Target, a bacterial DUF2922 domain-containing protein (possibly a single domain of it): MAKSLEMTFQTEMGKQTKLSVDSPKEPIDQAAVKAAMEQIIAASAFDGNGGDLVSAKGARLVERNVTDYELV

Starting binder, a 118-residue nanobody: QWQLVESGGGLVQAGGSLRLSCTASGFPVSSVETGWYRQTAGNEREWVAFILTADMTVYADSVKGRFTISRDNAKNTVYLQMNSLKPEDTAVYYCAAGIPGRRGKYHWGQGTPVTVSS

Predicted complex (target, then binder):
């Protein structure tokens, strides 16, 4: 199963930007996620069209499940 | 003084692989976010992949599933494994490390050219 940790940030201009981590370590450690998001906000590498990242809006663990059906 | 030295670039055919290395001196790579940018002709540098101090890795959408960043703290080195290379991956690849307390500032390596031919 493929899972992604989606982290959503607010930018200076009021837009939202997301970054994703594929196959995150489980169980998800909420404190580690918060610390990583704060590091991302402090970094310059991840700013986008809305300017610098200013706050963490949230994070979610997303999982895609596929069931194939045989059609007869 | 802070120094970053890249290696591993070169010429490779499409579908091939390269592994870039970035060895730091003057600071532990684990103490800041460290990663890779690339620059194609006529364009601004764009970020490619970063590894954070908590070992979390993030990738630009254009390279997800093909590139893997890793860190070896004992060698003070960050690696970028580039698989399934495409001609559009042709660029000069720069190692970058954050500067604590200086938003928007990075230490940069000299760059290592990567050419992917069809």
């Amino acid at each position: 199963m493929a899972k992604s940790l989606e982290m959503t940030f607010q930018t200076e201009m009021g837009k939202q930007t997301k970054l994703s981590v594929d196959s995150p370590k489980e169980p998800i450690d909420q404190a580690a996620v918060k610390a990583a998001m704060e590091q991302i906000i402090a970094a310059s590498a991840f700013d986008g069209n809305g300017g610098d990242l200013v706050s963490a809006k949230g994070a979610r663990l997303v999982e895609r499940n596929v069931t194939d059906y045989e059609l007869v | 003084q802070w120094q970053l030295v890249e290696s591993g670039g070169g010429l490779v055919q499409a579908g091939g692989s390269l592994r870039l290395s970035c060895t730091a001196s003057g600071f532990p790579v684990s103490s800041v976010e460290t990663g890779w940018y690339r620059q194609t002709a006529g364009n601004e540098r764009e970020w490619v992949a970063f590894i954070l101090t908590a070992d979390m890795t993030v990738y630009a959408d254009s390279v997800k599933g093909r590139f893997t960043i890793s860190r070896d703290n004992a060698k003070n080195t960050v690696y970028l494994q580039m698989n399934s290379l495409k001609p559009e991956d042709t660029a000069v690849y720069y190692c970058a490390a954050g500067i604590p307390g200086r938003r928007g500032k990075y230490h940069w390596g000299q760059g290592t050219p990567v050419t992917v031919s069809s």

The site is a largely nonpolar patch on the target. A helix running through Ala36, Gln39, Ile40 and Ala43 leads into a loop bearing Ser44, Ala45 and Phe46, and neighbouring strands supply Leu5, Met7, Leu19 and Val21. Residues are numbered sequentially along each chain, without an antibody scheme.

At the start, the binder's CDR2 lies across helix, loop and strands, its framework residues Tyr37 and Trp47 meet the loop, and CDR1 and CDR3 gather around the end of the helix. Each step makes one edit to the parent, the best design so far. All structures and all effects of edits are inferred from computed predictions rather than measured.

Is the K105R variant predicted to bind better than the starting design? No, the two are predicted to be comparable. The binder's Lys105, in CDR3, only grazes target Ser44, and arginine makes no lasting contact. The edit keeps the positive charge at a position with little apparent role in the interface, and it is not carried forward.

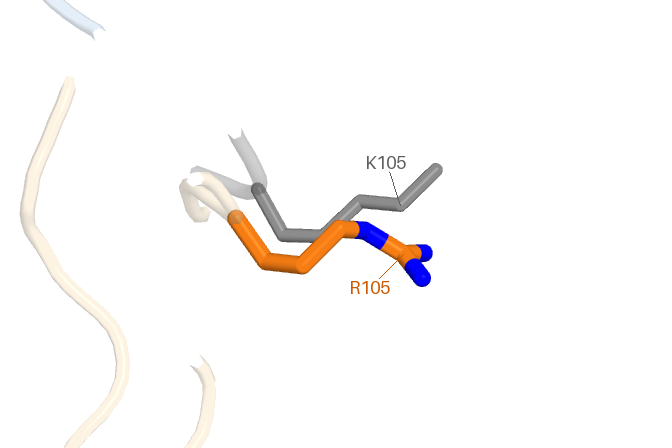
K105R, with the old side chain in gray and the new in orange; target residues, blue in these close-ups, are too distant to appear here. Here and below, any dashes link polar atoms that lie close in one sampled model; the text counts only contacts that most of the models share.

Is the target expected to be bound less tightly after Y106F? No, about equally tightly in the prediction. Tyr106 in CDR3 rests against target Ser44 and Ala45 and hydrogen-bonds to the Ala45 backbone. Phenylalanine gives up that bond but lies against target Ala43 and Ala45, with small contact shifts elsewhere. The hydroxyl therefore seems dispensable in this parent, which stays as it is.

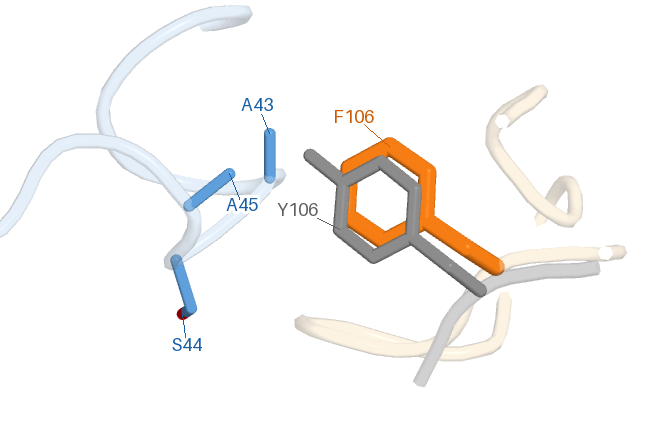
Y106F beside target Ala43, Ser44 and Ala45.

Is it true that L52W would leave predicted binding unaffected? No, it would drop. Leu52 in CDR2 sits against Gln39 and Ile40 of the target helix. The tryptophan variant cannot be placed reliably, so its contacts are unknown, but a double ring may be too bulky for the space that leucine fills. Leu52 stays.

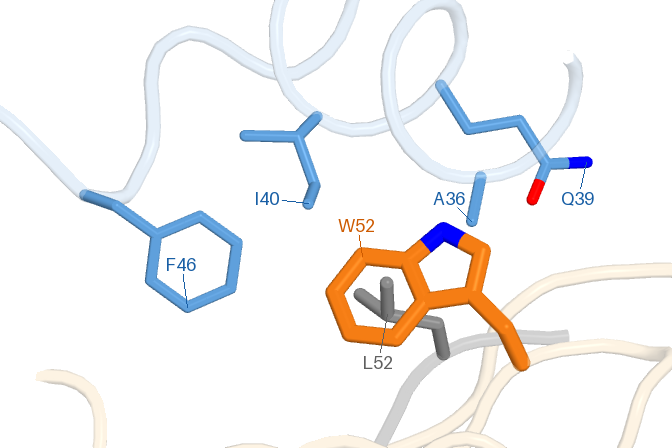
L52W with target Ala36, Gln39, Ile40 and Phe46.

Suppose Y106W were present. Would the nanobody be predicted to bind more poorly? No, it is predicted to do about as well as before. Its position on the target is uncertain, so contacts cannot show what replaces tyrosine's hold on target Ser44 and Ala45. Another aromatic ring may be an adequate substitute, but the parent keeps Tyr106.

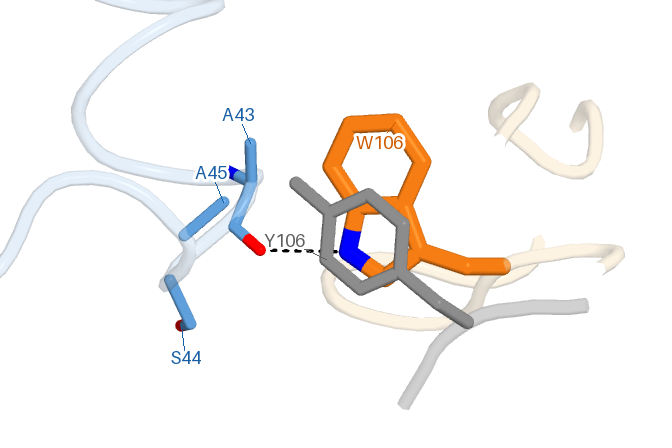
Y106W near target Ala43, Ser44 and Ala45.

Is the Y106S variant predicted to be the better binder here? No, it is predicted to be worse and is set aside. Serine retains a hydroxyl but has neither the reach nor the broad face that tyrosine presents to the target loop. With no dependable structure for this variant, lost packing is only a plausible explanation.

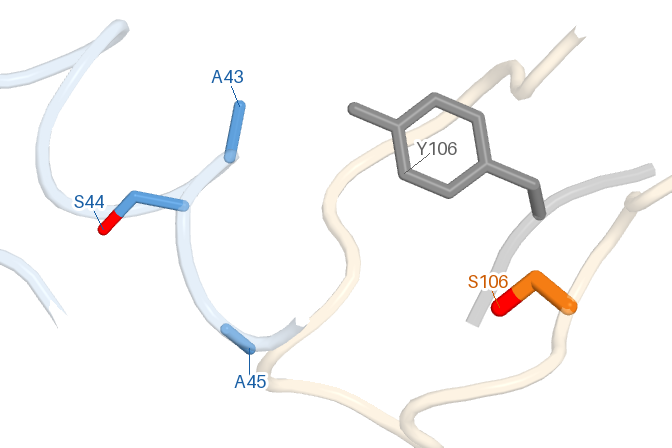
Y106S with target Ala43, Ser44 and Ala45.

Should the target be expected to be held less tightly after Y106Q? Yes, predicted binding is weaker, and Tyr106 remains. Glutamine is longer than serine and can also form hydrogen bonds, though the variant has no trustworthy placement to show any. Taken together, the edits at this position suggest that the target loop prefers a ring to a polar side chain without one.

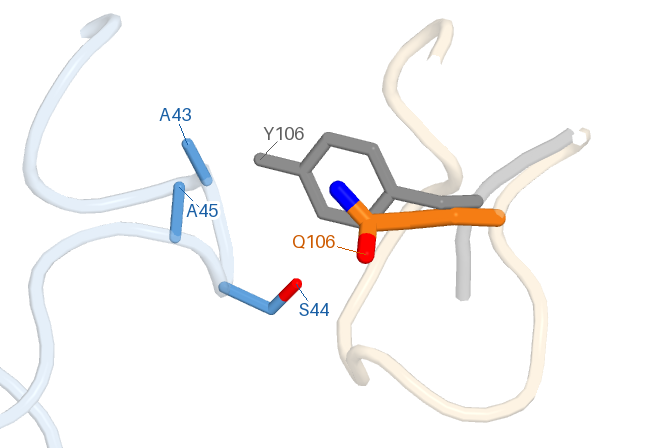
Y106Q laid onto the parent's pose, beside target Ala43, Ser44 and Ala45.

Would V58L leave binding to the target unchanged? No, predicted binding would rise. Val58 in CDR2 touches target Phe46, while leucine keeps that contact and also reaches target Ile40. The extra carbon probably lets it fill the nonpolar space between helix and loop more completely. V58L becomes part of the parent.

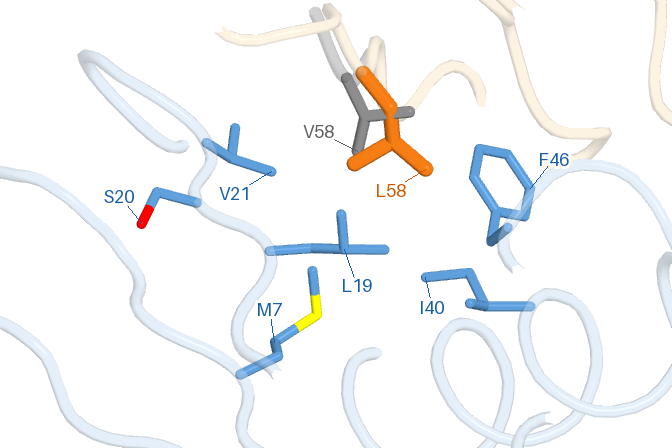
V58L among target Met7, Leu19, Val21, Ile40 and Phe46.

Suppose R103M were added. Would this become a poorer binder? Yes, a poorer one by prediction. Arg103 in CDR3 leans on target Ala42 and hydrogen-bonds to the backbone of target Ile41. Methionine preserves the packing, but its side chain cannot donate that bond.

Other contacts shift too: the binder's Met56 and Tyr106 gain some packing, while its Thr53 loses a backbone hydrogen bond to target Gln39 and its Phe50 and Leu52 lose some packing. Arginine's polar tip may help to seat the binder on the helix, and it is retained.

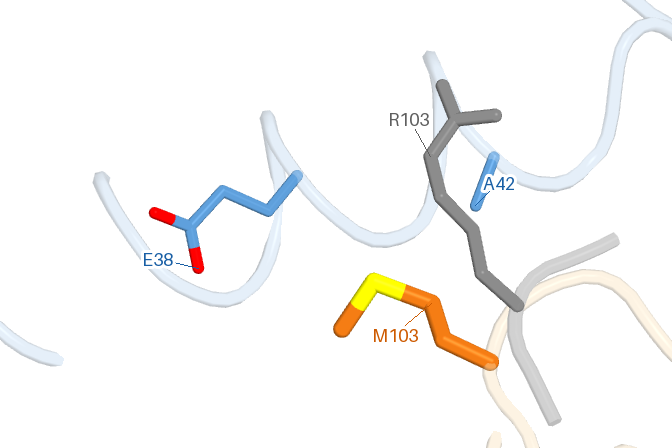
R103M, with the parent laid onto the new pose, near target Glu38 and Ala42.

Is the E33M variant predicted to improve on the parent? Yes, it is predicted to bind better. In the parent, Glu33 of CDR1 hydrogen-bonds to target Gln39. Methionine trades that bond for packing against target Gln39, Ala43 and Phe46, and a flexible, uncharged chain probably suits this mostly nonpolar spot better than a carboxylate that is costly to bury. Meanwhile, the binder's Met56 moves from target Met7 toward Leu5 and Val33, and its Tyr37 and Trp47 let go of target Ala45. E33M joins V58L in the parent.

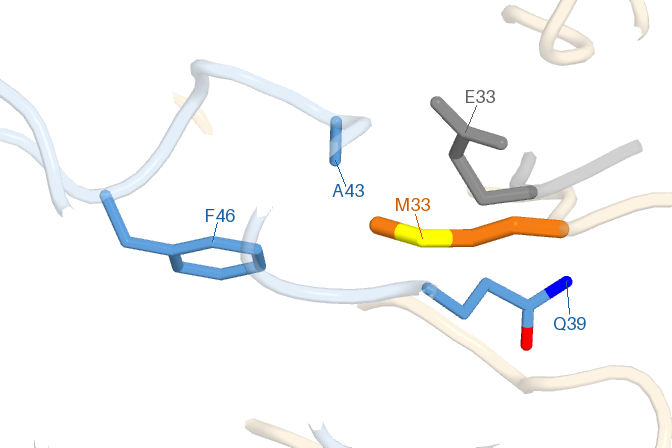
E33M with target Gln39, Ala43 and Phe46.

Will the modelled hold on the target loosen after M56L? No, it stays about as tight. Met56 in CDR2 spans target Leu5 and Val21 on the strands and Val33 and Ala36 on the helix. Leucine keeps only the strand contacts, and the binder's Met33 loses touch with target Phe46. A new hydrogen bond from binder Thr53 to the backbone of target Ala32 may offset these losses. The parent keeps Met56.

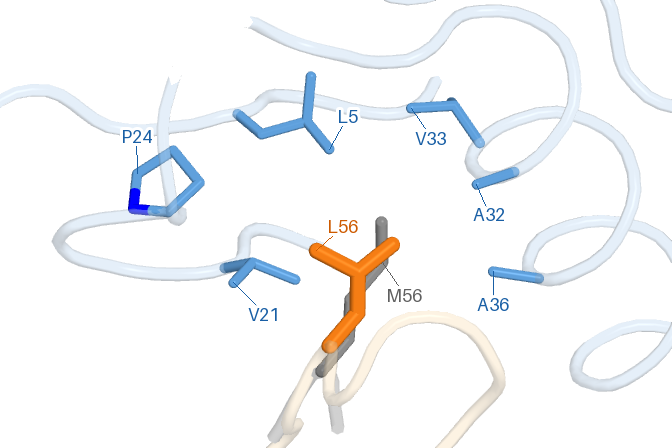
M56L among target Leu5, Val21, Ala32, Val33 and Ala36.

Is it true that P28T would make no difference to predicted binding? Yes, it is essentially unaffected. Neither proline nor threonine at this CDR1 position stays in contact with the target. Removing a proline can loosen a loop, but no consequence is apparent here, and the edit is not adopted.

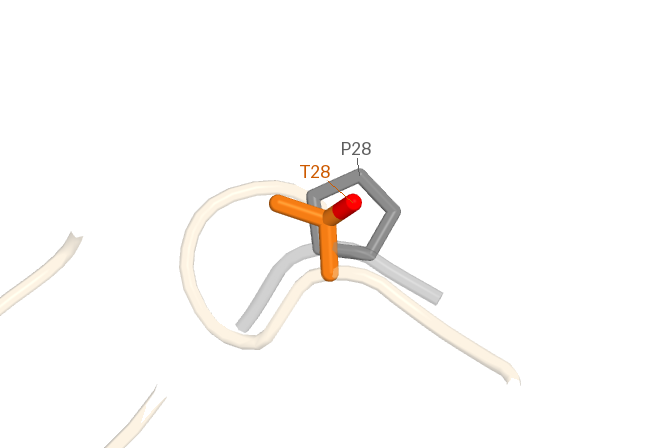
P28T, with no target residue near enough to be drawn.

Suppose the binder carried F50I. Would it bind more poorly? No, it is predicted to be about as good as before. Phe50 in CDR2 covers target Ala45 and Phe46, whereas isoleucine meets only Phe46. The binder's Tyr37 picks up target Ala45, although its Met33 slips off target Phe46. A smaller nonpolar side chain thus appears sufficient, but with no gain the parent retains Phe50.

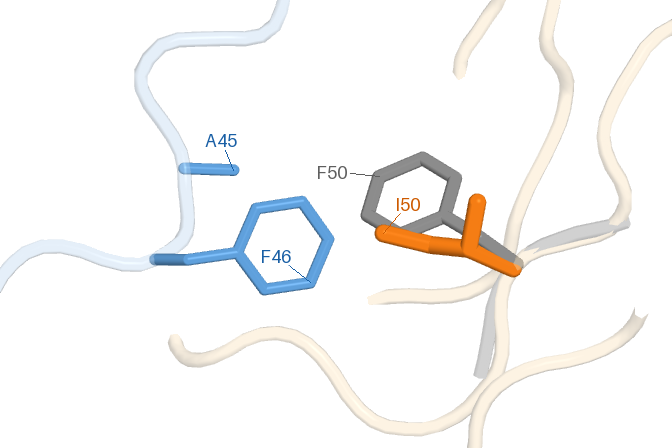
F50I beside target Ala45 and Phe46.

Is the G98V variant predicted to be the stronger binder? Yes, the prediction favors it. Gly98 in CDR3 has no side chain and no persistent contact with the target. Valine reaches target Ala43, and the binder's Met33 now also touches target Ile40, while its Arg103 loses packing against target Ile41. The branched side chain probably fills a gap over the small alanine, and may also stiffen CDR3. G98V is carried forward with E33M and V58L.

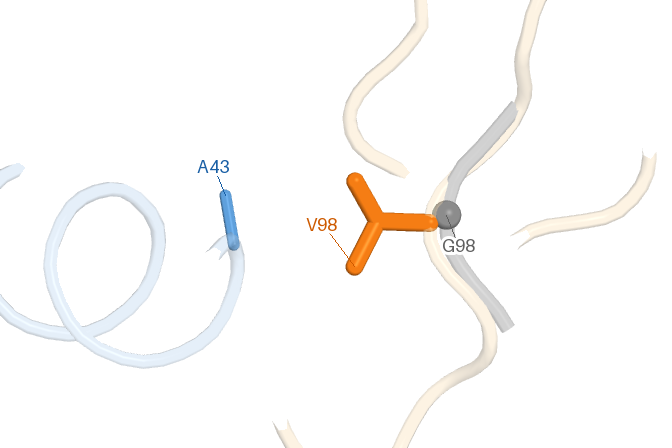
G98V next to target Ala43.

Will the target be bound less tightly after M56L in this new parent? Yes, less tightly according to the prediction. Met56 now touches target Leu5, Val33 and Ala36, and leucine again leaves the helix, settling against target Leu5 and Val21. This time no new bond to target Ala32 appears, and the binder's Arg103 loses its hydrogen bond to the backbone of target Ile41. That difference may explain why an edit tolerated in one parent is costly in another. Met56 stays.

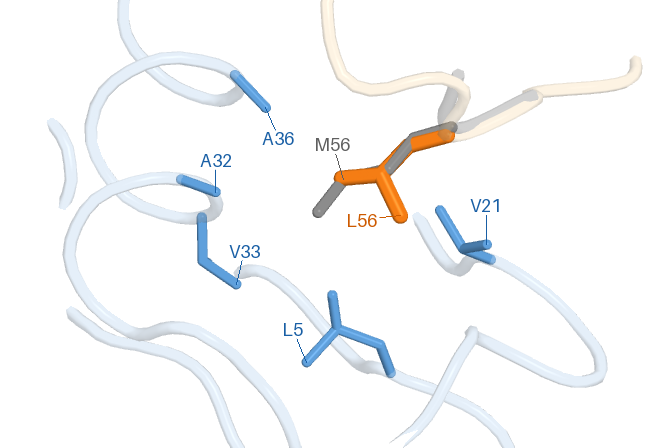
M56L in the Val98 parent, with target Leu5, Val21, Ala32, Val33 and Ala36.

Would Y106M leave binding as it is? No, predicted binding would drop steeply. In this parent, Tyr106 hydrogen-bonds to the backbone of target Ala43. Methionine lacks that bond and rests on target Ala45 instead. The binder's Arg103 also shifts from target Ala42 to Ser44, and its Thr53 stops packing against target Gln39. Since phenylalanine and tryptophan are tolerated in the starting design, the missing ring may matter more than the missing bond, though the parents differ. Tyr106 is kept.

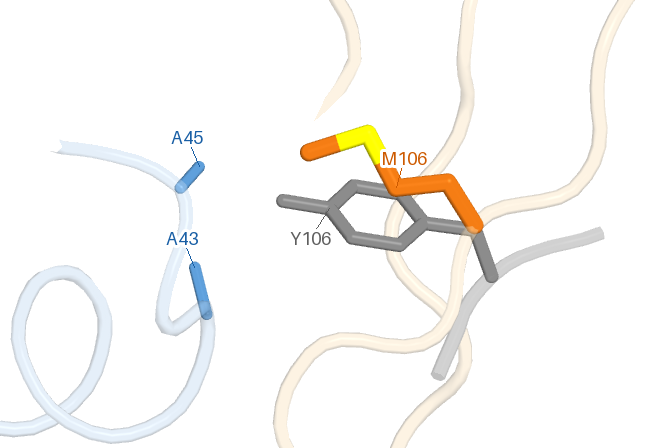
Y106M beside target Ala43 and Ala45.

Suppose T57R were introduced. Would a poorer binder be expected? No, one about as good as the parent. Threonine and arginine at this CDR2 position both merely brush target Ser20 and Val21, so the added length and charge find no clear partner. The binder's Arg103 loses its bond to the backbone of target Ile41 without evident cost, which suggests that this bond alone is not decisive. The parent is unchanged.

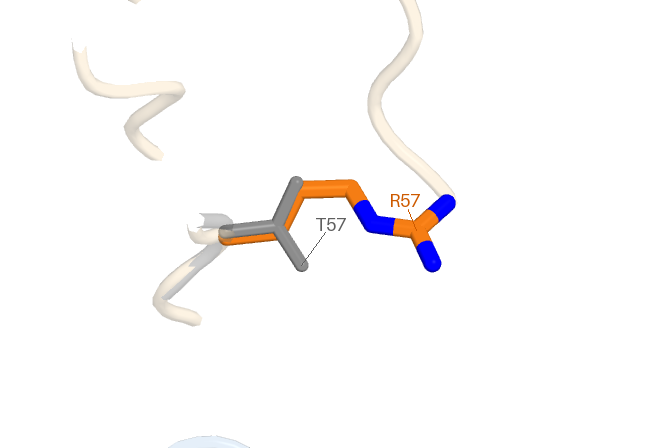
T57R, with no target residue within drawing distance.

Is the L52Y variant predicted to be the better binder here? No, it is predicted to be far worse. Leu52 now nestles against target Ala36 and Ile40, and the tyrosine variant yields no reliable complex to compare. As with tryptophan, a large rigid ring probably fits badly against the helix, and tyrosine could also bury an unpaired hydroxyl. Leucine remains.

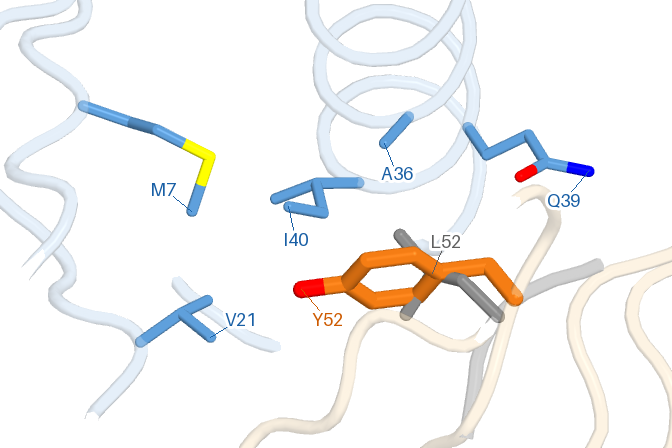
L52Y with target Met7, Val21, Ala36, Gln39 and Ile40.

The best design overall is E33M/V58L/G98V: QWQLVESGGGLVQAGGSLRLSCTASGFPVSSVMTGWYRQTAGNEREWVAFILTADMTLYADSVKGRFTISRDNAKNTVYLQMNSLKPEDTAVYYCAAVIPGRRGKYHWGQGTPVTVSS

It is predicted to bind far better than the starting design, and its modelled interface carries moderate confidence.

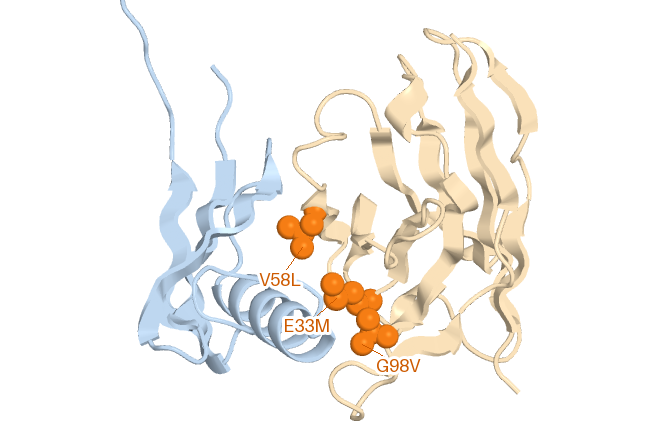
The whole final complex, with the target in pale blue, the binder in pale orange and the side chains of E33M/V58L/G98V as orange spheres.

Against this target, the predictions favor nonpolar side chains sized to fit around its Ile40, Ala43 and Phe46. On the binder, that means methionine at 33 and leucine at 58 bridging helix and loop, valine at 98 over target Ala43, and leucine at 52 against the helix. The binder's long Met56 links the target's strands to its helix, while binder Trp47 and Phe50 cover target Phe46, with isoleucine an acceptable alternative at 50.

Around that core, the favored design makes polar contacts. Binder Thr53 hydrogen-bonds to target Gln39, and binder Gly104 pairs backbone to backbone with target Ala42, though neither position is tested by an edit. Binder Arg103 bonds to the backbones of target Ile41 and Leu53 and forms a salt bridge with target Asp52. Binder position 106 does best with an aromatic ring.

The predictions disfavor bulky aromatics at binder position 52, methionine at 103, and serine, glutamine or methionine at 106, as well as leucine at 56 once Val98 is present. The edits at binder positions 28, 57 and 105, which hardly meet the target, make little predicted difference.